Biochemist: The site on this winged helix DNA-binding protein from Bacillota mixes greasy helical surfaces with charged side chains. How does a minibinder cover the first without stranding the second?

The target: MYYEKLAEEFIHIRTRMLKSPQNQQISRAMQGEKAVLDFLMAHGKKAHPKELSRTLAVSSARIACILNHMEEKELVIRTADELDNRQTIVILTEKGAVISRKQHQELQRLIAQMLEDLGPEDADALLRITKKIADGFEKTEKIPGKERICD

The starting binder: SSRRRRRRRRDYRRAFRLAPRLLRALARLYERVDGDNPALRRLIAYIYSFVLELMFSIAYLYIIEEDDDD

The predicted pose of the binder on its target:
């Protein structure tokens, strides 16, 4: 329980780090089926392919390839968007959701084992410093766009 | 083949043992670098983020291979 809770928090912090613009190159290098599953689970189990391509920083051709393989495995389906029949929407299937939850539990278990091998002091310190690093990336994002200074 | 798959699993397990130790070392270095050297601190943070994501990618590949072995 203790290390599983730390592992879950660690996974969430890592996700925050990879969403920042400073880490987009890292995000592009680590793309794949897992990234699509995670996105769908976090966004109502639905997405347009363009959202996937944009957010994951991956070409439309690469997304189409990933979605083809996922559809062959019955992890997703592609259908016409109810709001605009000219667009396709990707929907995570129940099988895809079950597999995503199973994979998350196994990831949590692996991370918890790694933290346990470090011991409690080092595991807590690692989590704390990871938060500091993630917070640092987020602070540098606050410049563009909607600054209230110009009021 | 079975032999190739066993070799990959052994490599993944070695990475699982080494990556947390590398992250701990980078974390300690990050804390020791004074705020007077922000460029070095940002470089360490960037390397940390890369190693962290590599660790998660390897963990995911390991999970997929275990599922295939059902």
């Amino acid at each position: 329980m203790y290390y599983e809770k730390l592992a879950e928090e660690f996974i969430h912090i890592r996700t925050r780090m990879l969403k920042s613009p400073q880490n987009q190159q890292i995000s592009r290098a680590m793309q794949g089926e897992k990234a699509v599953l995670d996105f769908l689970m976090a966004h109502g189990k639905k997405a347009h392919p363009k959202e996937l391509s944009r957010t994951l920083a991956v070409s439309s051709a690469r997304i189409a390839c990933i979605l083809n393989h996922m559809e062959e495995k019955e992890l997703v389906i592609r259908t016409a968007d109810e709001l605009d029949n000219r667009q396709t929407i990707v929907i995570l299937t129940e099988k895809g959701a079950v597999i995503s939850r199973k994979q998350h539990q196994e990831l949590q278990r692996l991370i918890a084992q790694m933290l346990e091998d470090l011991g409690p002091e080092d595991a807590d310190a690692l989590l704390r410093i990871t938060k500091k690093i993630a917070d640092g990336f987020e602070k540098t994002e606050k410049i563009p766009g909607k600054e209230r200074i110009c009021d | 083949s079975s032999r190739r798959r066993r070799r990959r699993r052994r490599d993944y397990r070695r990475a699982f043992r080494l990556a947390p130790r590398l992250l701990r070392a980078l974390a300690r270095l990050y804390e020791r670098v004074d705020g007077d050297n922000p460029a070095l601190r940002r470089l360490i943070a960037y390397i940390y983020s890369f190693v962290l994501e590599l660790m998660f990618s390897i963990a995911y590949l390991y999970i997929i291979e275990e599922d295939d072995d059902d």

Structural biologist: It starts with two helices laying hydrophobic residues against the target, flanked by salt bridges. Every structure and binding outcome here is computed, not measured.

Biochemist: In the first round, is the Y48W, L52A variant predicted to bind more strongly?

Structural biologist: No, it appears to bind far more weakly. Binder Tyr48 lies against target Leu126, Thr130 and Ile133, and binder Leu52 against Phe10, Arg14 and Met17. The variant has no reliable pose, perhaps because tryptophan crowds one patch while alanine vacates the other.

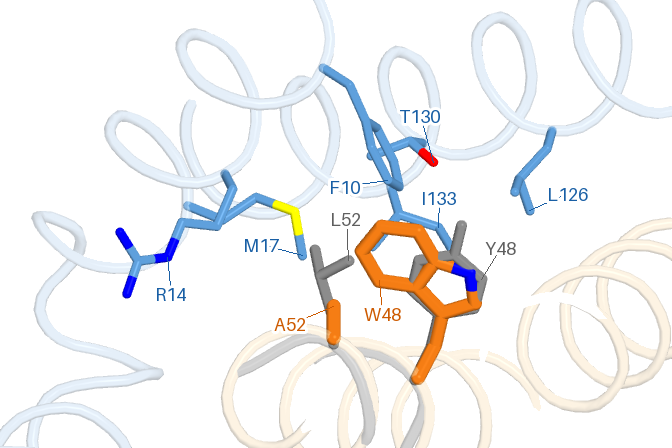
Y48W and L52A overlaid on the earlier pose near target Phe10, Met17 and Thr130, with old side chains gray, new ones orange and target residues blue. These views use one predicted model apiece and draw its polar contacts as dashes; the text counts only contacts that most of the models share.

Biochemist: Do E53Q and F56L make it bind better?

Structural biologist: No, predicted binding is far worse, with no dependable placement. Glutamine lacks the charge that pairs binder Glu53 with target Arg14. Leucine may underfill Phe56's site among target Phe10, Ile11, Arg14, Leu107 and Ile111.

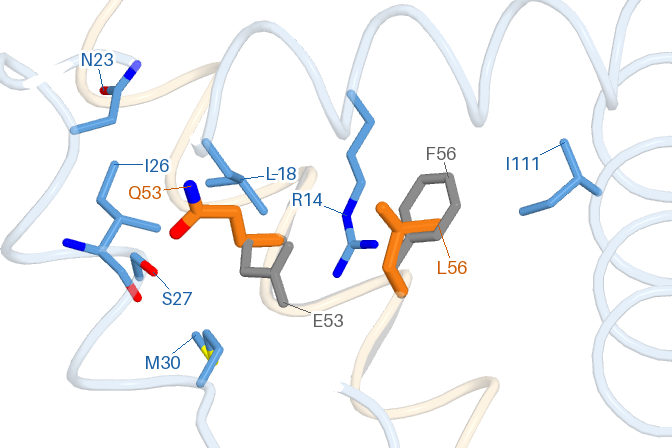
E53Q and F56L overlaid on the earlier pose, with target Arg14, Leu18 and Ile111.

Biochemist: Are A27F and F56Y harmful or helpful?

Structural biologist: Very harmful, the prediction suggests, and the pose is uncertain. Binder Ala27 sits against target Ile129, possibly without room for a ring, while tyrosine brings a hydroxyl into Phe56's largely nonpolar surroundings.

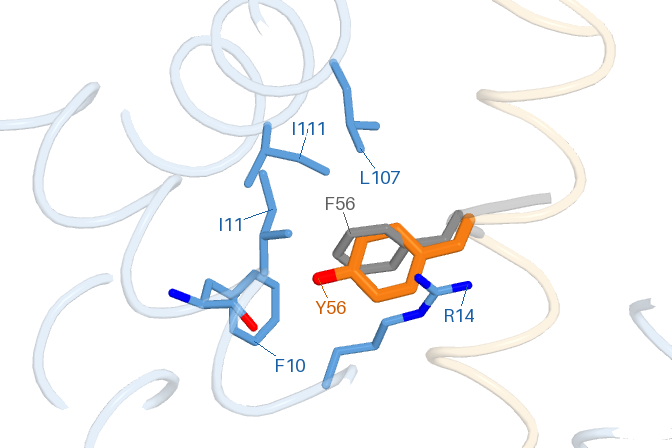
F56Y overlaid on the earlier pose among target Phe10, Ile11, Leu107 and Ile111.

Biochemist: How do E53D, A59E and I63V change binding?

Structural biologist: They sharply erode predicted binding, leaving no trustworthy pose. Aspartate shortens the reach toward target Arg14, glutamate puts charge near target Leu107 and Leu110, and valine trims binder Ile63, which touches both leucines. Any could be responsible.

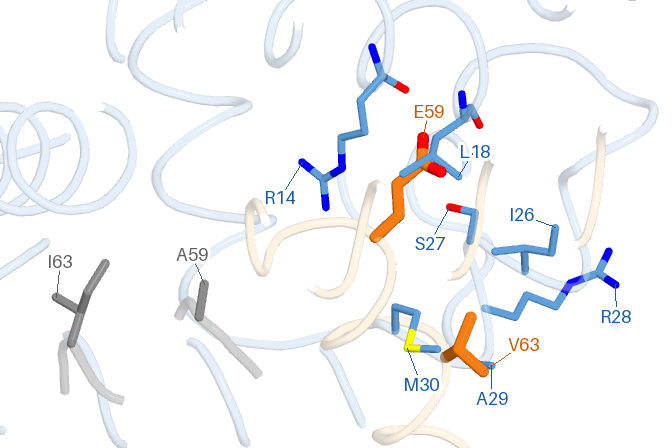
The variant carrying A59E and I63V overlaid on the earlier pose, with target Arg14, Ile26 and Met30.

Biochemist: Assess whether E31L and Y46F damage binding.

Structural biologist: They do; predicted binding suffers, and the placement is unclear. Binder Tyr46 only grazes the target, so I suspect losing Glu31's salt bridges to target Arg128 and Lys132, though neither mutation is tested alone.

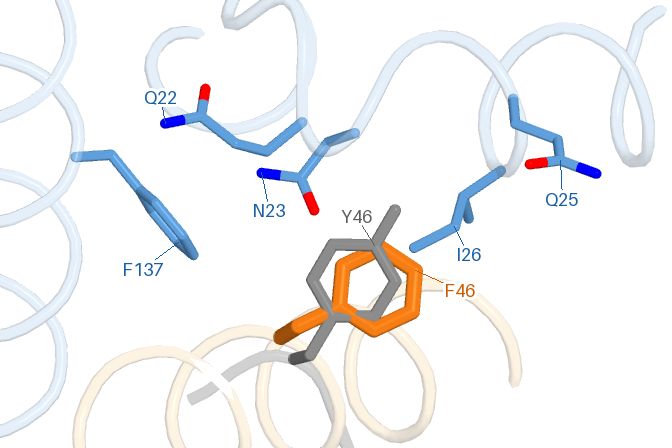
Y46F beside target Gln22, Asn23 and Phe137.

Biochemist: Is the A27V, F56W variant expected to bind more strongly?

Structural biologist: No, far more weakly, with no convincing pose. Both mutations add bulk where the binder already touches, at target Ile129 and around Phe10, so crowding is plausible.

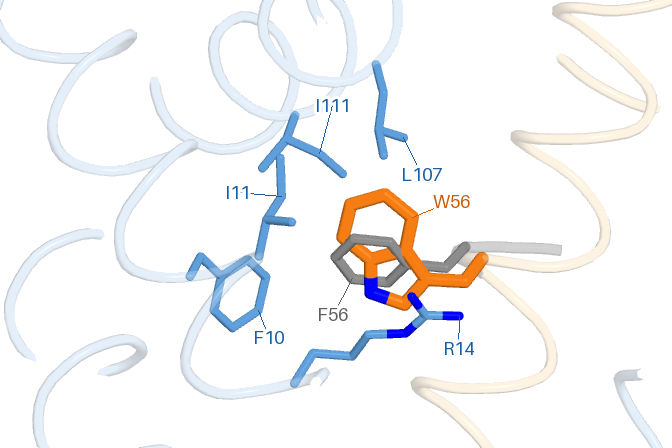
F56W overlaid on the earlier pose near target Phe10, Arg14 and Leu107.

Biochemist: Does F56W with A45L make it bind better?

Structural biologist: No, modelled binding is much worse, and the pose is unresolved. Binder Ala45 nestles against target Ile133 and Phe137, where leucine may not fit, but the tryptophan could equally be to blame.

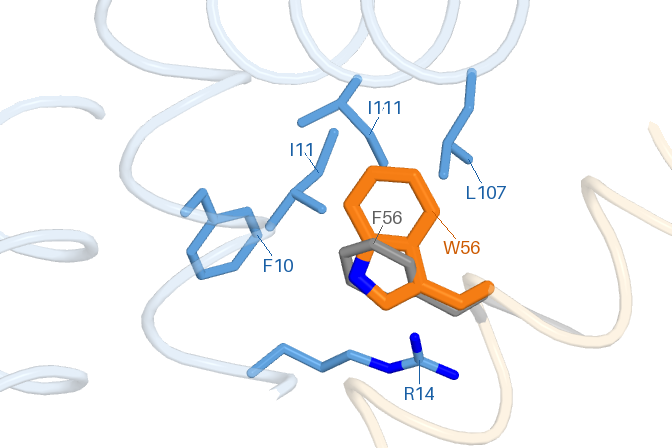
F56W overlaid on the earlier pose beside target Ile11, Leu107 and Ile111.

Biochemist: Are L23W, E31V and L54M harmful or helpful?

Structural biologist: Very harmful, by prediction, with no credible pose. Valine cannot form Glu31's salt bridges, tryptophan enlarges a light contact with target Leu126, and methionine alters one with target Met30. Their effects can't be separated.

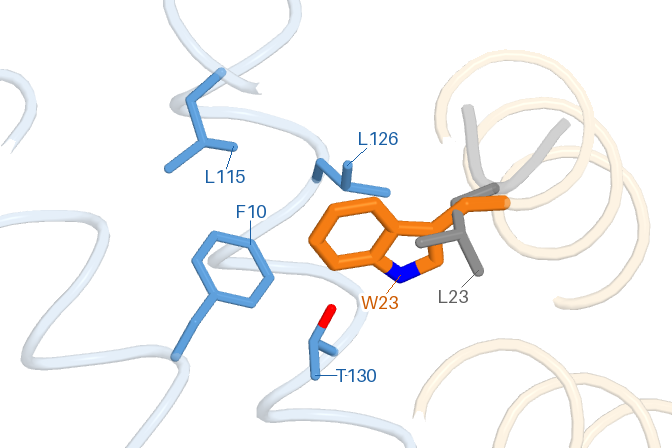
L23W near target Phe10, Leu115, Leu126 and Thr130.

Biochemist: What do Y30W and F50A do to binding?

Structural biologist: They erode it in the prediction, and the binder's position becomes uncertain. Binder Tyr30 rests on target Ile133, and Phe50 covers target Ile26 and Met30. Enlarging one ring or deleting the other may spoil the fit.

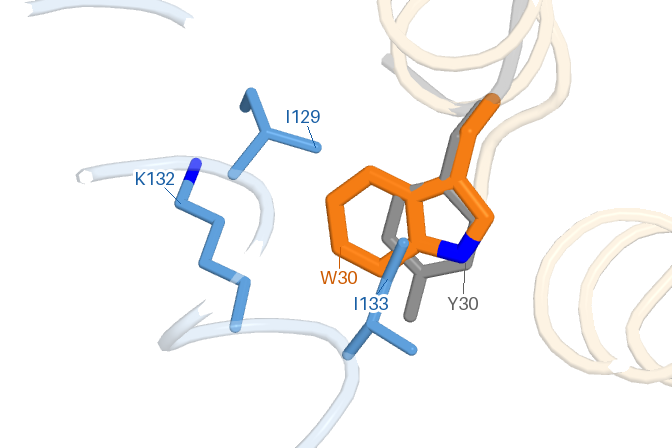
Y30W overlaid on the earlier pose by target Ile129, Lys132 and Ile133.

Biochemist: Do Y46A and Y48R damage binding?

Structural biologist: They do; predicted binding suffers badly, without a settled pose. Alanine removes only glancing contacts, so the likelier cost is arginine's charge against target Leu126 and Ile133.

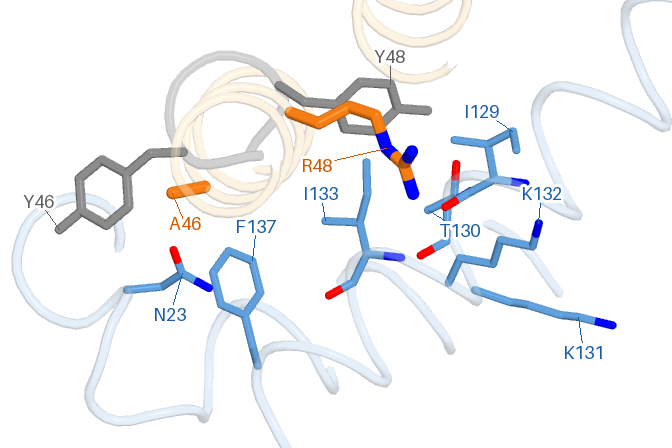
Y46A and Y48R overlaid on the earlier pose, with target Asn23, Thr130, Ile133 and Phe137.

Biochemist: Is the Y48F, Y60E variant predicted to bind more strongly?

Structural biologist: Yes, far more strongly, and it replaces the start as the working design. Binder Phe48 keeps the packing on target Leu126, Thr130 and Ile133, giving up the hydrogen bond to Thr130. Where Tyr60 leaned on target Lys34, Glu60 also touches Leu107 and forms a salt bridge with Arg14. A plain ring for a greasy patch and an acid for a basic one both make sense, but the credit is shared.

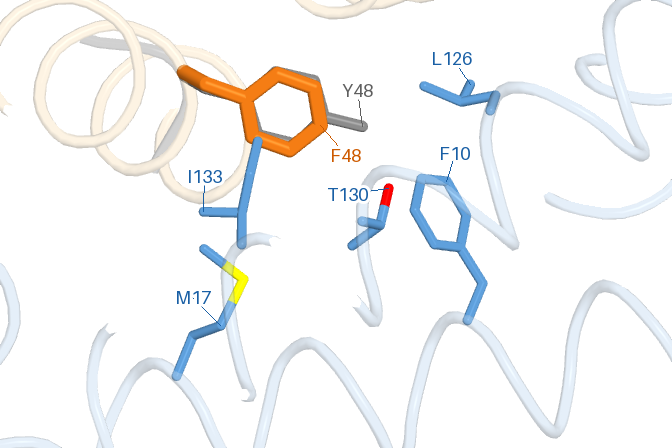
Y48F among target Phe10, Met17, Leu126, Thr130 and Ile133.

Biochemist: On that design, do Y46R and L61N make it bind better?

Structural biologist: Yes, predicted binding goes up, and both carry forward. Binder Tyr46 had come to rest on target Gln22 and Phe137, whereas Arg46 merely brushes Phe137. Neither residue at 61 makes a steady contact. Elsewhere, binder Tyr30 gains target Lys132 and Glu53 loses Met30. These contacts don't explain the improvement.

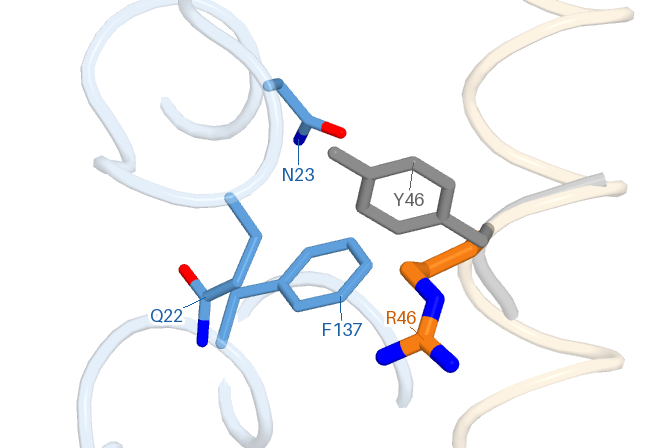
Y46R near target Gln22, Asn23 and Phe137.

Biochemist: Are F56W, I64S and D70T harmful or helpful?

Structural biologist: Harmful, apparently, in the prediction, so the working design stands. Trp56 touches the same target residues as Phe56, while Ser64 and Thr70 hardly engage. Binder Glu31 gains a bridge to Lys132, but Leu23, Tyr30 and Met55 lose packing on target Leu126, Lys132 and Phe10, respectively. The larger ring may nudge the helices out of place.

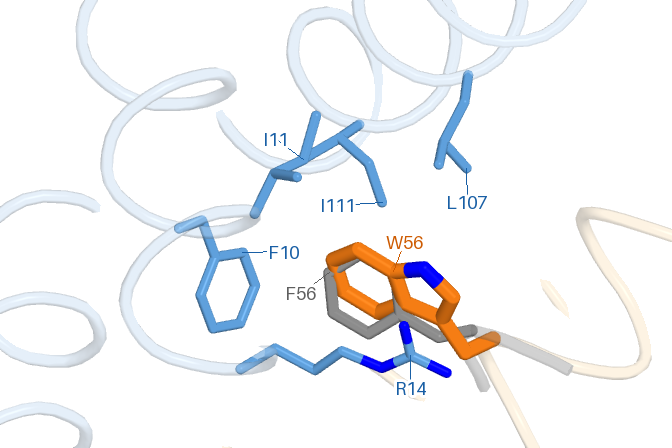
F56W among target Phe10, Ile11, Arg14, Leu107 and Ile111.

Biochemist: How do P20E, R24L and I64V change binding?

Structural biologist: They leave predicted binding about as is, and aren't kept. Binder Glu20 touches target Met114 and Leu118 as proline did, and Val64 remains marginal. Leu24 still contacts target Asp122 without arginine's salt bridge, so that bridge looks dispensable, unless another mutation compensates.

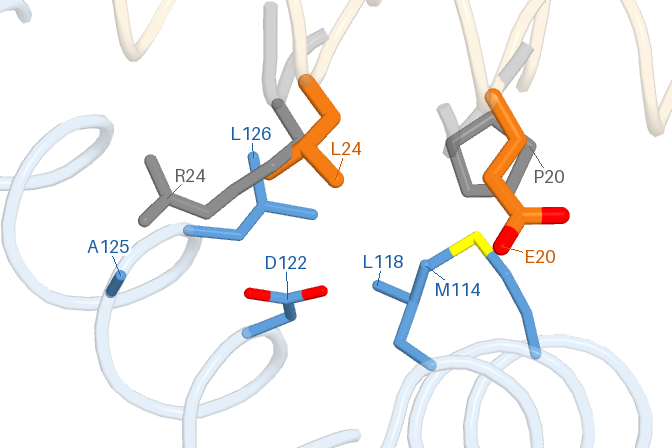
P20E and R24L beside target Met114, Leu118 and Asp122.

Biochemist: Assess whether E31D and R46Q damage binding.

Structural biologist: They do; predicted binding suffers, so both are dropped. Binder Asp31 keeps the bridge to target Arg128 and adds Lys132, while Gln46 skims Phe137 as arginine did. Binder Leu23 loses target Leu126, but other packing appears, so the cause is unclear. An extra salt bridge guarantees nothing.

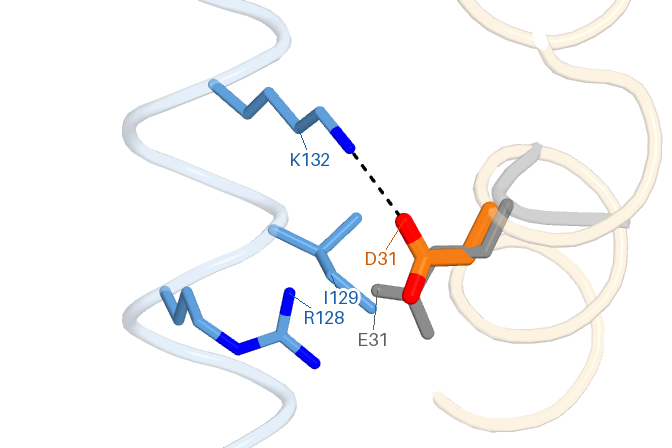
E31D beside target Arg128, Ile129 and Lys132.

Biochemist: Is the F50R, E66K, D67I variant predicted to bind more strongly?

Structural biologist: Yes, it appears to, and all are kept. Binder Glu66 had no steady contact, whereas Lys66 pairs with target Glu106. Binder Asp67 bridged to target Lys102 but sat close to Glu106's like charge; Ile67 packs against both and Gln103, while binder Asp70 takes over the bridge. Arg50 surrenders most of Phe50's packing on target Ile26 and Met30. Better charge matching around Glu106 probably outweighs that loss.

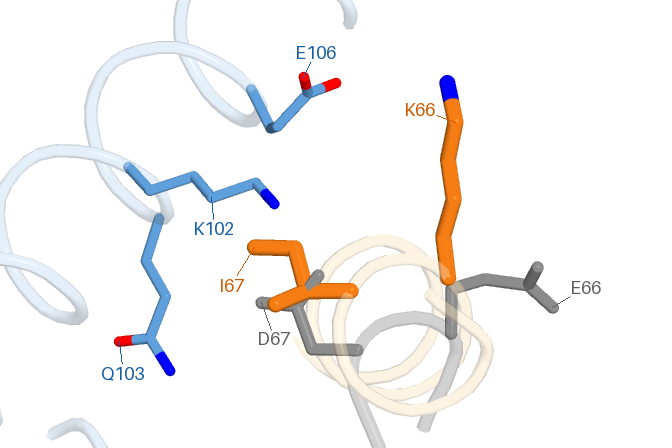
E66K and D67I against target Lys102, Gln103 and Glu106.

Biochemist: Which design is best overall?

Structural biologist: That one, carrying Y46R, Y48F, F50R, Y60E, L61N, E66K and D67I. It is predicted to bind far better than the start, with a confidently modelled interface.

Its sequence: SSRRRRRRRRDYRRAFRLAPRLLRALARLYERVDGDNPALRRLIARIFSRVLELMFSIAENYIIEKIDDD

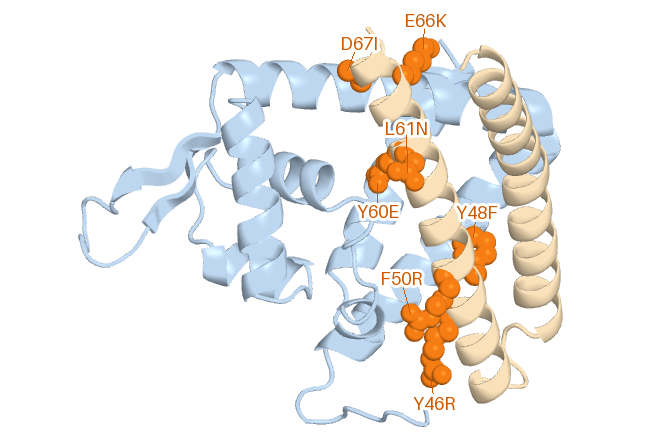
The final complex, with the target pale blue, the binder pale orange and side chains that differ from the start as orange spheres.

Biochemist: So what does this target want from a binder?

Structural biologist: The predictions favor a closely fitted hydrophobic core: binder Phe48 against target Leu126 and Ile133, Leu52 and Met55 against Phe10, and Phe56 between Phe10, Leu107 and Ile111. Small residues at binder positions 27 and 45 appear to suit target Ile129 and Ile133, and isoleucines at 63 and 67 cover the stretch around Gln103.

Around that core, they favor complementary polar groups. Binder Glu53 and Glu60 share target Arg14, with Glu60 also reaching Arg28 and Lys34 in the final model, where binder Asn61 hydrogen-bonds to Gln31. Binder Glu31 meets target Arg128, Lys66 meets Glu106, and Asp70 meets Lys102.

They argue against replacing Phe56, putting tryptophan or arginine at 48, enlarging those alanines, altering Glu31 or Glu53, or crowding target Glu106 with acids. Since mutations always come in groups, each preference for a single position remains an inference.